A glutamate on a helical face of a bacterial PIN domain-containing protein lies at the centre of this binding site. Other acidic side chains, hydrophobic residues and an arginine surround it, and the binder is a nanobody of 116 residues. All structures and effects on binding described here are computed, not measured.

Target sequence: MKKTDFYILDTKTLISAIILPDSVARKAFDKARISGQIVVSKETLDEFNGVLVRPKFDKYIPLDLRLEIIEEFEFVVKHISPKYTITDCRDEKDNKFLELALTVKAKAIITGDKDLLTLNPYHDILIINANEFLLTN

Starting nanobody: QVQLVESGGGLVQPRGSLRLSCAASGFTSSISIYSWYRQAPGKEREMVSTILKLFKSTNYSDSVKGRFTISRDNAKNTVYLHMNSLKPEDTAVYYCNARARGDNPWGQGTQVTVSS

Predicted structure:
């Protein structure tokens, strides 16, 4: 019987995966979806949706398509209500990723954020960038 | 009046191949996600495969991975399931599901029977 591995991608990595389809971020997104289950909380999903709809992305992908992308993303990810309040990250806005990760006992948080990366490993959870994630297994 | 109509089911020998089709009509928005599910007698409906429009990602259950291929033709609003190396365990009613903005209907199903 297989256990499902849970993965978390931070907002910047998710945005890069969407905007840049040939990117390392997109390959990491695809690998996480194939090899396990990407999870979100209300807080992390709200941040991603709020950033993706900004006008600065109009030159990459029309808003109508970005709204369809949000719909596809919400369909394929698992929605979790976090059980913990965490203040371990220097940047307070990043604590939501740690809270989610502890709640589901995530295998990894995939991020380029140095404030998060310096916490690796966080309990038994890897905090690694997209390139490092692609090299695992 | 959104509609999904499956076709292509039938009786096939083990290790044979079959192509299922699901034609969609009546949708006012583009279809973002197609899925195939199946239900064998006495069992729960299970996911077989999913294909996304924008991510162009496909997903397969472990039981069919490497044997089945999902594809879509957006101009025809049609999704396909190419089934190879069929086994008696693949015997089921296969259902199509489509998700578009405001609509998430199911088809009525098509029977696939893999005999000895």
């Amino acid at each position: 019987m297989k256990k499902t591995d849970f993965y978390i991608l931070d907002t910047k990595t998710l945005i890069s995966a969407i905007i840049l389809p040939d990117s390392v971020a997109r390959k990491a997104f695809d690998k996480a979806r194939i090899s396990g289950q990407i999870v979100v909380s209300k807080e992390t999903l709200d941040e991603f949706n709020g950033v993706l709809v900004r006008p600065k992305f109009d030159k990459y992908i029309p808003l109508d398509l970005r709204l369809e992308i949000i719909e596809e993303f919400e369909f394929v990810v698992k929605h979790i209500s976090p059980k913990y309040t965490i203040t371990d990250c220097r940047d307070e806005k990043d604590n939501k990723f740690l809270e989610l990760a502890l709640t589901v006992k995530a295998k990894a948080i995939i991020t380029g954020d140095k404030d998060l990366l310096t916490l690796n490993p966080y309990h038994d959870i890897l905090i690694i960038n997209a390139n490092e994630f692609l090299l695992t297994n | 009046q959104v509609q999904l109509v499956e076709s292509g089911g039938g009786l096939v020998q083990p290790r044979g191949s079959l192509r299922l089709s699901c034609a969609a009509s009546g949708f006012t928005s583009s279809i973002s996600i197609y899925s195939w599910y199946r239900q064998a007698p006495g069992k729960e409906r299970e996911m077989v495969s999913t294909i996304l429009k924008l991510f162009k990602s496909t997903n397969y259950s472990d039981s069919v991975k490497g044997r089945f291929t999902i594809s879509r033709d957006n101009a025809k609003n049609t999704v396909y399931l190419h089934m190879n190396s069929l086994k008696p365990e693949d015997t089921a009613v296969y259902y199509c599901n489509a998700r578009a903005r405001g609509d998430n209907p199911w088809g009525q199903g098509t029977q696939v029977t893999v005999s000895s």

Numbering runs sequentially along each chain, not by an antibody scheme. The central glutamate is the target's Glu72, which forms hydrogen bonds with the backbone of Lys53, Leu54 and Phe55 in the nanobody's CDR2 loop, and with Ser32 in CDR1. The nanobody's Ile33, Thr50 and Leu52 cover a neighbouring patch that includes the target's Phe75 and Val76. Every edit is to the nanobody, and each candidate is made from and compared with the best design so far, initially the starting sequence.

With Leu54→Asn, predicted binding is much weaker. The leucine rests against the target's Leu65, Glu68, Ile69 and Glu72, whereas the candidate has no reliable bound arrangement. Asparagine is similar in size but polar, which suggests that this spot needs a hydrocarbon side chain.

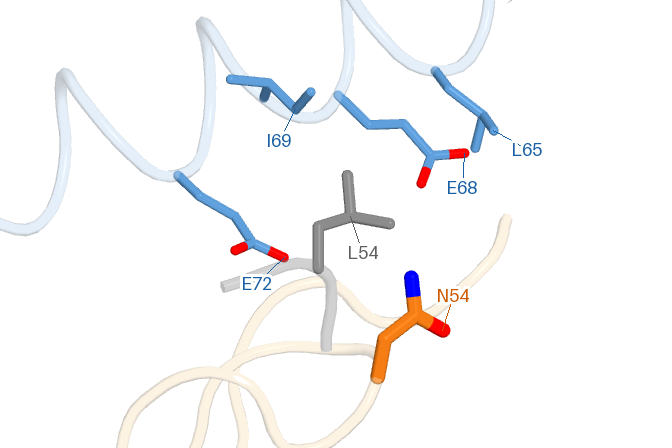
Leu54→Asn is overlaid on the earlier pose near Leu65, Glu68, Ile69 and Glu72, with the old side chain gray, the new one orange and target residues blue. The close-ups each come from a single predicted structure, whose polar contacts are dashed; the text follows the consensus of the predictions, so the two can differ.

Leu52→Asn/Phe55→Gln/Arg101→His has a large negative predicted effect, and the complex becomes uncertain. Leu52 lies against the target's Glu72 and Val76, and Phe55 reaches Ile18, Phe29, Ile69 and Phe73, while Arg101 in CDR3 only grazes Glu71. Making both hydrophobic residues polar is the likely cost, although the edits are not separated.

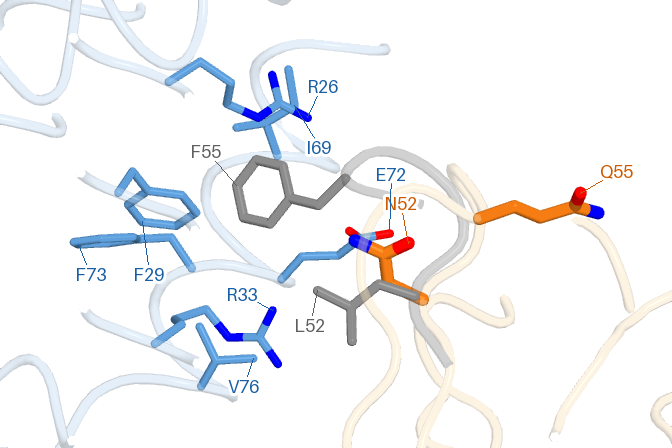
Phe55→Gln and Leu52→Asn are overlaid on the earlier pose, with the target's Phe29, Ile69, Glu72, Phe73 and Val76.

Predicted binding is also far weaker for Leu54→Tyr/Phe55→Lys, which finds no dependable placement. A large polar ring replaces the leucine beside the target's Leu65 and Ile69, and a charge replaces the phenyl ring in a mostly hydrophobic setting. Either could be responsible.

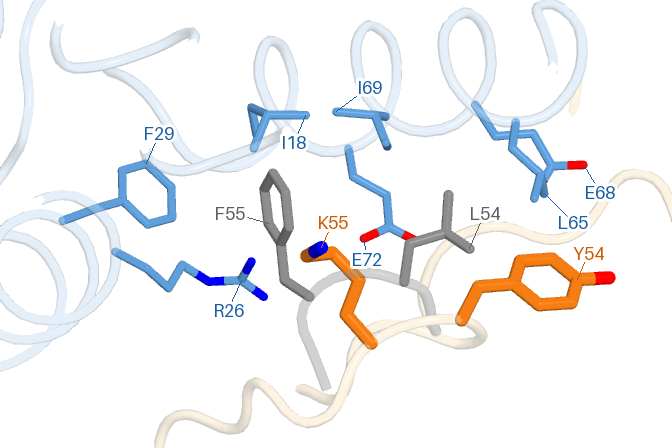
Phe55→Lys and Leu54→Tyr are overlaid on the earlier pose, with the target's Ile18, Phe29, Leu65, Ile69 and Glu72.

For Lys53→Tyr/Arg99→Tyr, the predicted effect is strongly negative and the docking is unresolved. Lys53 forms a salt bridge with the target's Glu68, which tyrosine cannot do, and Arg99 in CDR3 just brushes Phe75. Removing positive charges opposite an acidic helix plausibly explains the result.

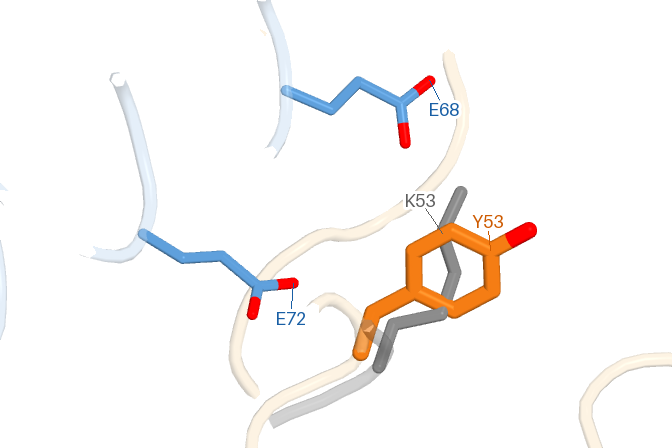
Lys53→Tyr is overlaid on the earlier pose beside the target's Glu68 and Glu72.

Leu54→Phe/Arg99→Gly gives much weaker predicted binding, with no trustworthy pose. Phenylalanine keeps position 54 hydrophobic, but its rigid ring may fit poorly between the target's Leu65 and Ile69. Loss of the arginine and a more flexible CDR3 could also contribute.

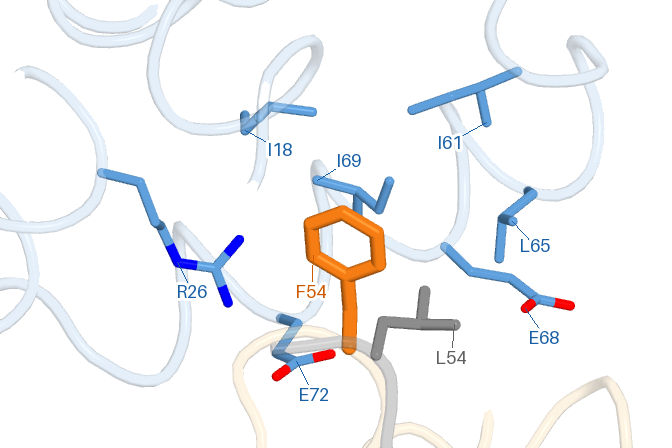
Leu54→Phe is shown with the target's Leu65, Glu68, Ile69 and Glu72.

A large negative predicted effect follows Ser30→Ile/Ser35→Ile/Phe55→Asp, and the binding mode is undefined. The serines make only marginal contact, with the target's Glu68 and Phe75 respectively. The aspartate is the likeliest cause, since it brings negative charge next to Glu72 and takes away the ring's hydrophobic contacts.

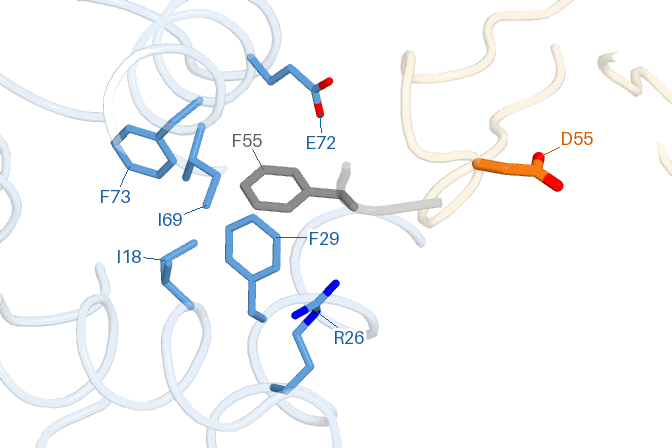
Phe55→Asp is overlaid on the earlier pose among the target's Ile18, Phe29, Ile69, Glu72 and Phe73.

Ile33→Thr/Leu54→Pro makes predicted binding far weaker and leaves no credible complex. Proline lacks the backbone NH with which position 54 can bond to the target's Glu72. Threonine offers less hydrophobic surface to Phe75 than Ile33 does, so both edits are suspect.

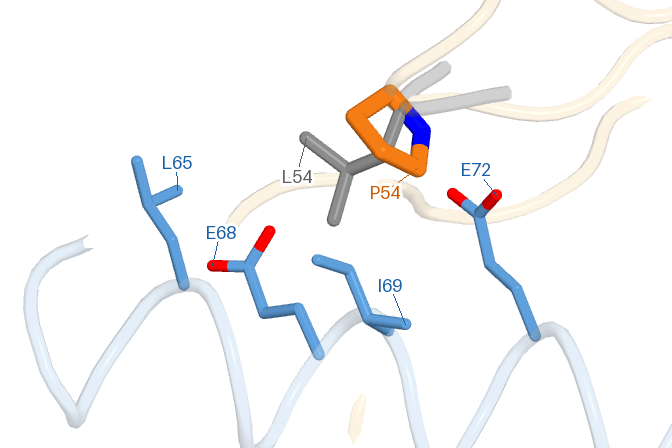
Leu54→Pro is overlaid on the earlier pose near the target's Leu65, Glu68, Ile69 and Glu72.

The predicted effect of Ile33→Tyr is strongly negative. The isoleucine sits against the target's Glu72 and Phe75, and this edit alone is enough to make the pose unreliable. The space probably cannot take a long aromatic side chain.

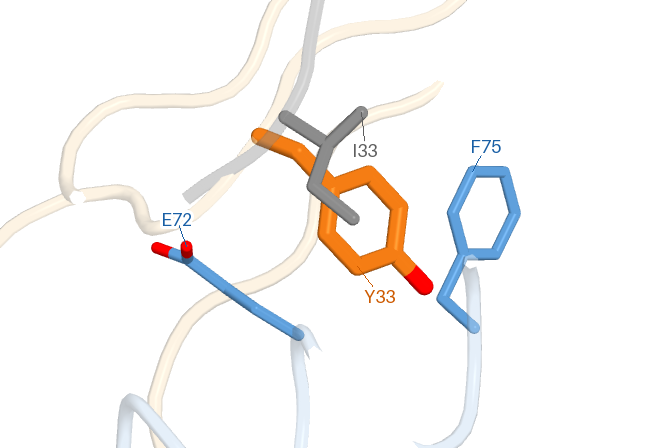
Ile33→Tyr is shown beside the target's Glu72 and Phe75.

With Phe55→Leu/Ser57→Glu, predicted binding is stronger. Position 57 in CDR2 exchanges a hydrogen bond to the target's Arg33 for a salt bridge. Leu55 retains its backbone bond and contact with Glu72 but gives up Ile18, Phe29, Ile69 and Phe73. The charge pair is therefore the more plausible source of the gain, though it is not tested alone. Both edits are carried forward.

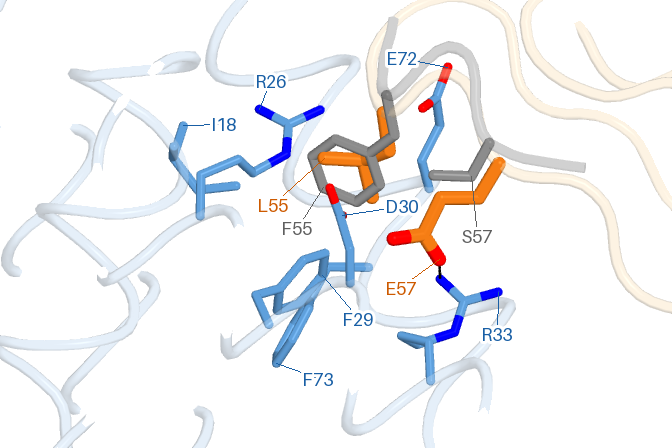
Phe55→Leu and Ser57→Glu are shown with the target's Phe29, Arg33, Glu72 and Phe73.

Ile33→Thr, this time by itself, yields much weaker predicted binding and no settled pose. Threonine is branched like isoleucine but smaller and polar. Taken with the tyrosine result, this implies that the surface at the target's Glu72 and Phe75 selects for both size and hydrophobicity.

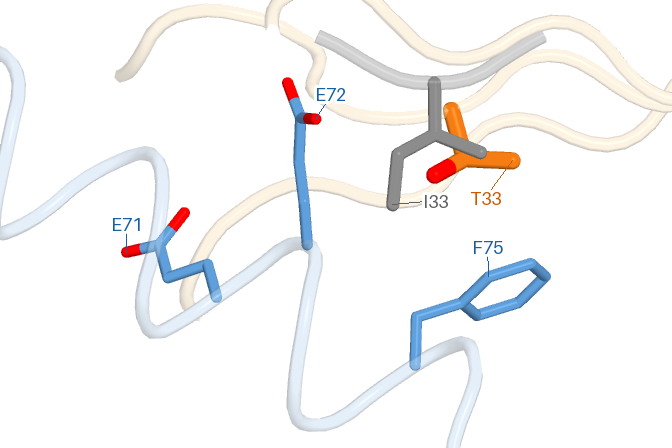
Ile33→Thr is shown near the target's Glu71, Glu72 and Phe75.

For Ser32→Tyr/Glu57→Tyr, the predicted effect is negative. Ser32 makes only glancing contact in the best design so far, whereas Tyr32 lies along the target's Glu68, Glu71 and Glu72. Tyr57 rests on Arg33 and Val76, and the nanobody's Leu55 reaches Phe73. The added contact apparently does not make up for the lost salt bridge to Arg33.

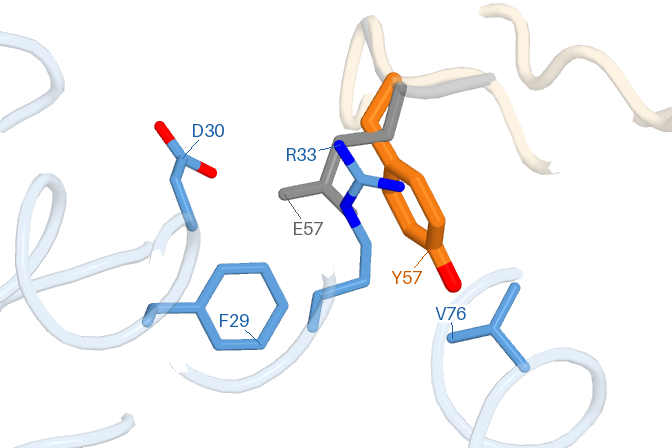
Glu57→Tyr is shown with the target's Phe29, Asp30, Arg33 and Val76.

Predicted binding is far weaker with Ser32→Asn/Leu52→Arg/Leu55→Phe, for which no placement is dependable. Phenylalanine at 55 is compatible with the starting complex, so suspicion falls more on the other edits. Arginine in particular puts a long, charged side chain where Leu52 meets the target's Glu72 and Val76.

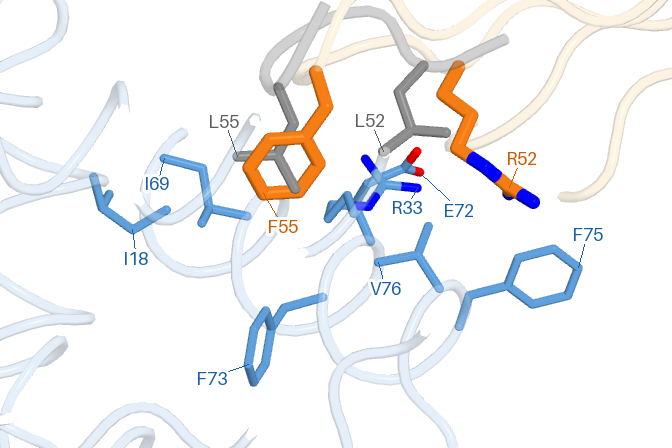
Leu55→Phe and Leu52→Arg are shown with the target's Glu72, Phe73, Phe75 and Val76.

Ser32→Arg/Leu54→Phe/Leu55→Phe has a large negative predicted effect, again with an uncertain complex. Adjacent rings at 54 and 55 may crowd the loop around the target's Glu72. That would agree with the earlier aromatic edits at 54, but Arg32 cannot be excluded as a cause.

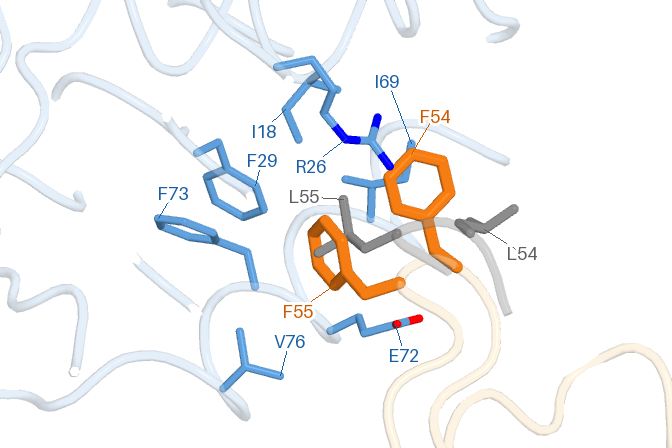
Leu55→Phe and Leu54→Phe are shown with the target's Ile18, Phe29, Ile69, Glu72 and Phe73.

Lys53→Arg/Leu54→Val/Asp103→Leu makes predicted binding stronger. Arg53 preserves the salt bridge to the target's Glu68, and the smaller Val54 stays against Glu68, Ile69 and Glu72 while losing Leu65. Both keep their backbone bonds to Glu72, and the nanobody's Ser32 now touches and hydrogen-bonds to Glu68. Position 103 in CDR3 has no consistent contact before or after, though the edit removes a negative charge from a binder facing an acidic site. No single edit can be credited, and all three are kept.

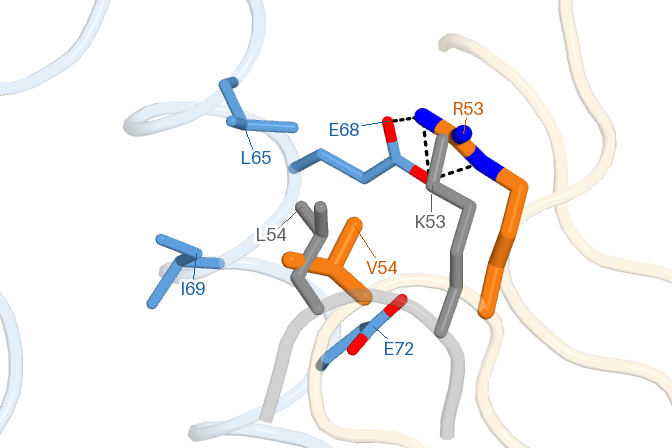
Leu54→Val and Lys53→Arg are shown with the target's Leu65, Glu68, Ile69 and Glu72.

The predicted effect of Leu52→Gly is strongly negative. Glycine hardly reaches the target's Glu72 and Val76, and the nanobody shifts. Its Ser32, Ile33 and Leu55 pick up contacts with Glu72, Val76 and Ile18 respectively, but Ser32 loses its hydrogen bond to Glu68 and Val54 no longer packs against Glu68 or Glu72. The leucine thus appears to brace the surrounding residues in position.

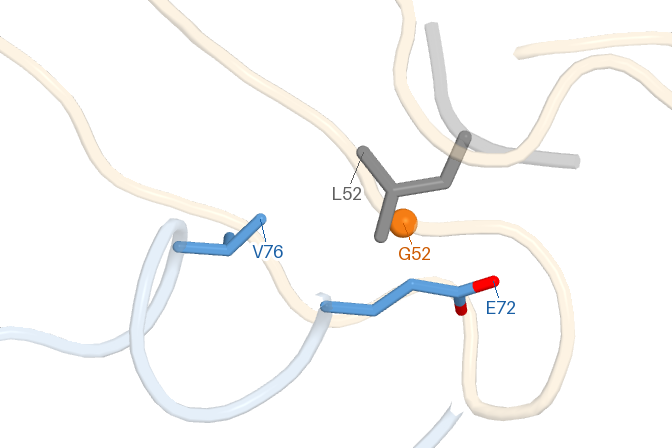
Leu52→Gly is shown beside the target's Glu72 and Val76.

Leu55→Phe on its own gives stronger predicted binding. The residue keeps its hold on the target's Glu72 and extends to Phe73 and Val76, hydrophobic neighbours that should suit a ring. The nanobody's Leu52 trades Val76 for Phe75, Ser32 packs less against Glu68, and Arg101 gains a salt bridge to Asp64. The edit is retained, and it suggests that the earlier losses involving Leu55→Phe arise from the accompanying edits.

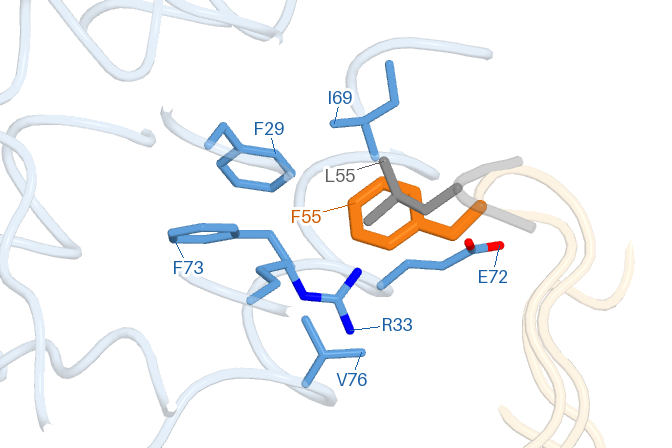
Leu55→Phe is shown with the target's Phe29, Arg33, Glu72, Phe73 and Val76.

With Ser32→Arg/Val54→Phe, predicted binding is much weaker. Arg32 forms a salt bridge with the target's Glu71 but lacks the serine's hydrogen bond to Glu68. Phe54 keeps Ile69 and its backbone bond, yet reaches toward Ile18 and stops packing against Leu65, Glu68 and Glu72. The nanobody's Phe55 gains Ile18 and Arg33, while Arg53 loses its salt bridge to Glu68. The bulkier pair seems to pull the loops away from that glutamate.

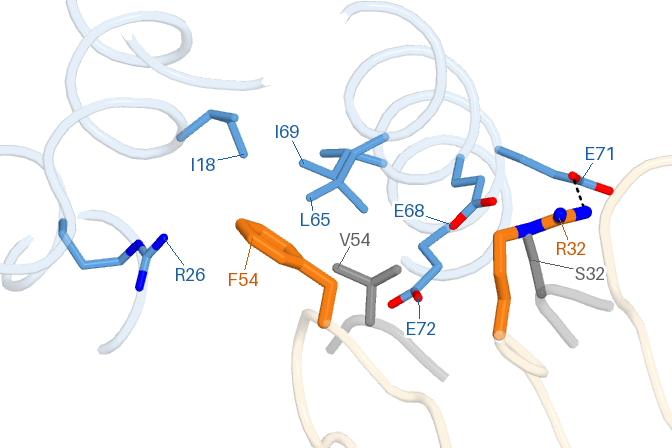
Val54→Phe and Ser32→Arg are shown with the target's Ile18, Leu65, Glu68, Ile69, Glu71 and Glu72.

The best design overall differs from the start by Lys53→Arg/Leu54→Val/Ser57→Glu/Asp103→Leu, with phenylalanine restored at 55. Its predicted binding is much stronger than that of the starting nanobody, and its interface is modelled with confidence.

Final nanobody: QVQLVESGGGLVQPRGSLRLSCAASGFTSSISIYSWYRQAPGKEREMVSTILRVFKETNYSDSVKGRFTISRDNAKNTVYLHMNSLKPEDTAVYYCNARARGLNPWGQGTQVTVSS

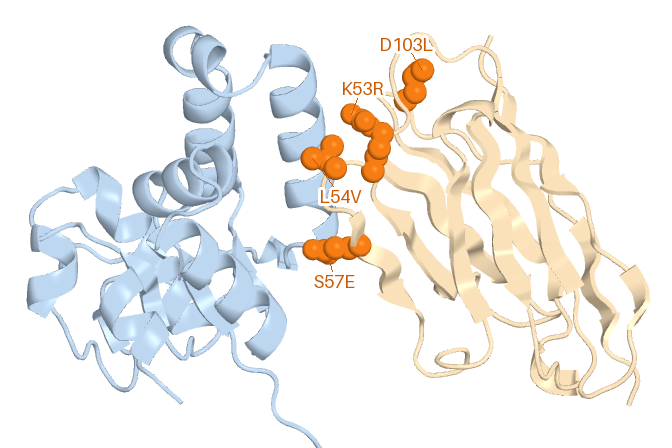
The whole final complex is shown with the target pale blue, the nanobody pale orange and side chains that differ from the start as orange spheres.

For this target, the predictions favor a CDR2 loop whose backbone at positions 53 to 55 bonds to Glu72, with closely fitted hydrophobic side chains around it. On the binder, that means isoleucine at 33 and leucine at 52, joining Thr50 against the target's Phe75. Position 54 suits a compact aliphatic residue, valine or leucine, beside Leu65 and Ile69, and position 55 suits phenylalanine against Phe73 and Val76. Complementary polar groups flank this core: arginine or lysine at 53 and a small serine at 32 for the target's Glu68, and glutamate at 57 for Arg33. In CDR3, Arg101 pairs with Asp64 and Arg99 lies on Phe75, though neither is tested alone.

The predictions disfavor threonine or tyrosine at 33, glycine at 52 and asparagine at 54. On the less direct evidence of combined edits, they also argue against polar or charged residues at 52 and 55, aromatic rings or proline at 54, bulky residues at 32, and giving up the salt bridges at 53 and 57.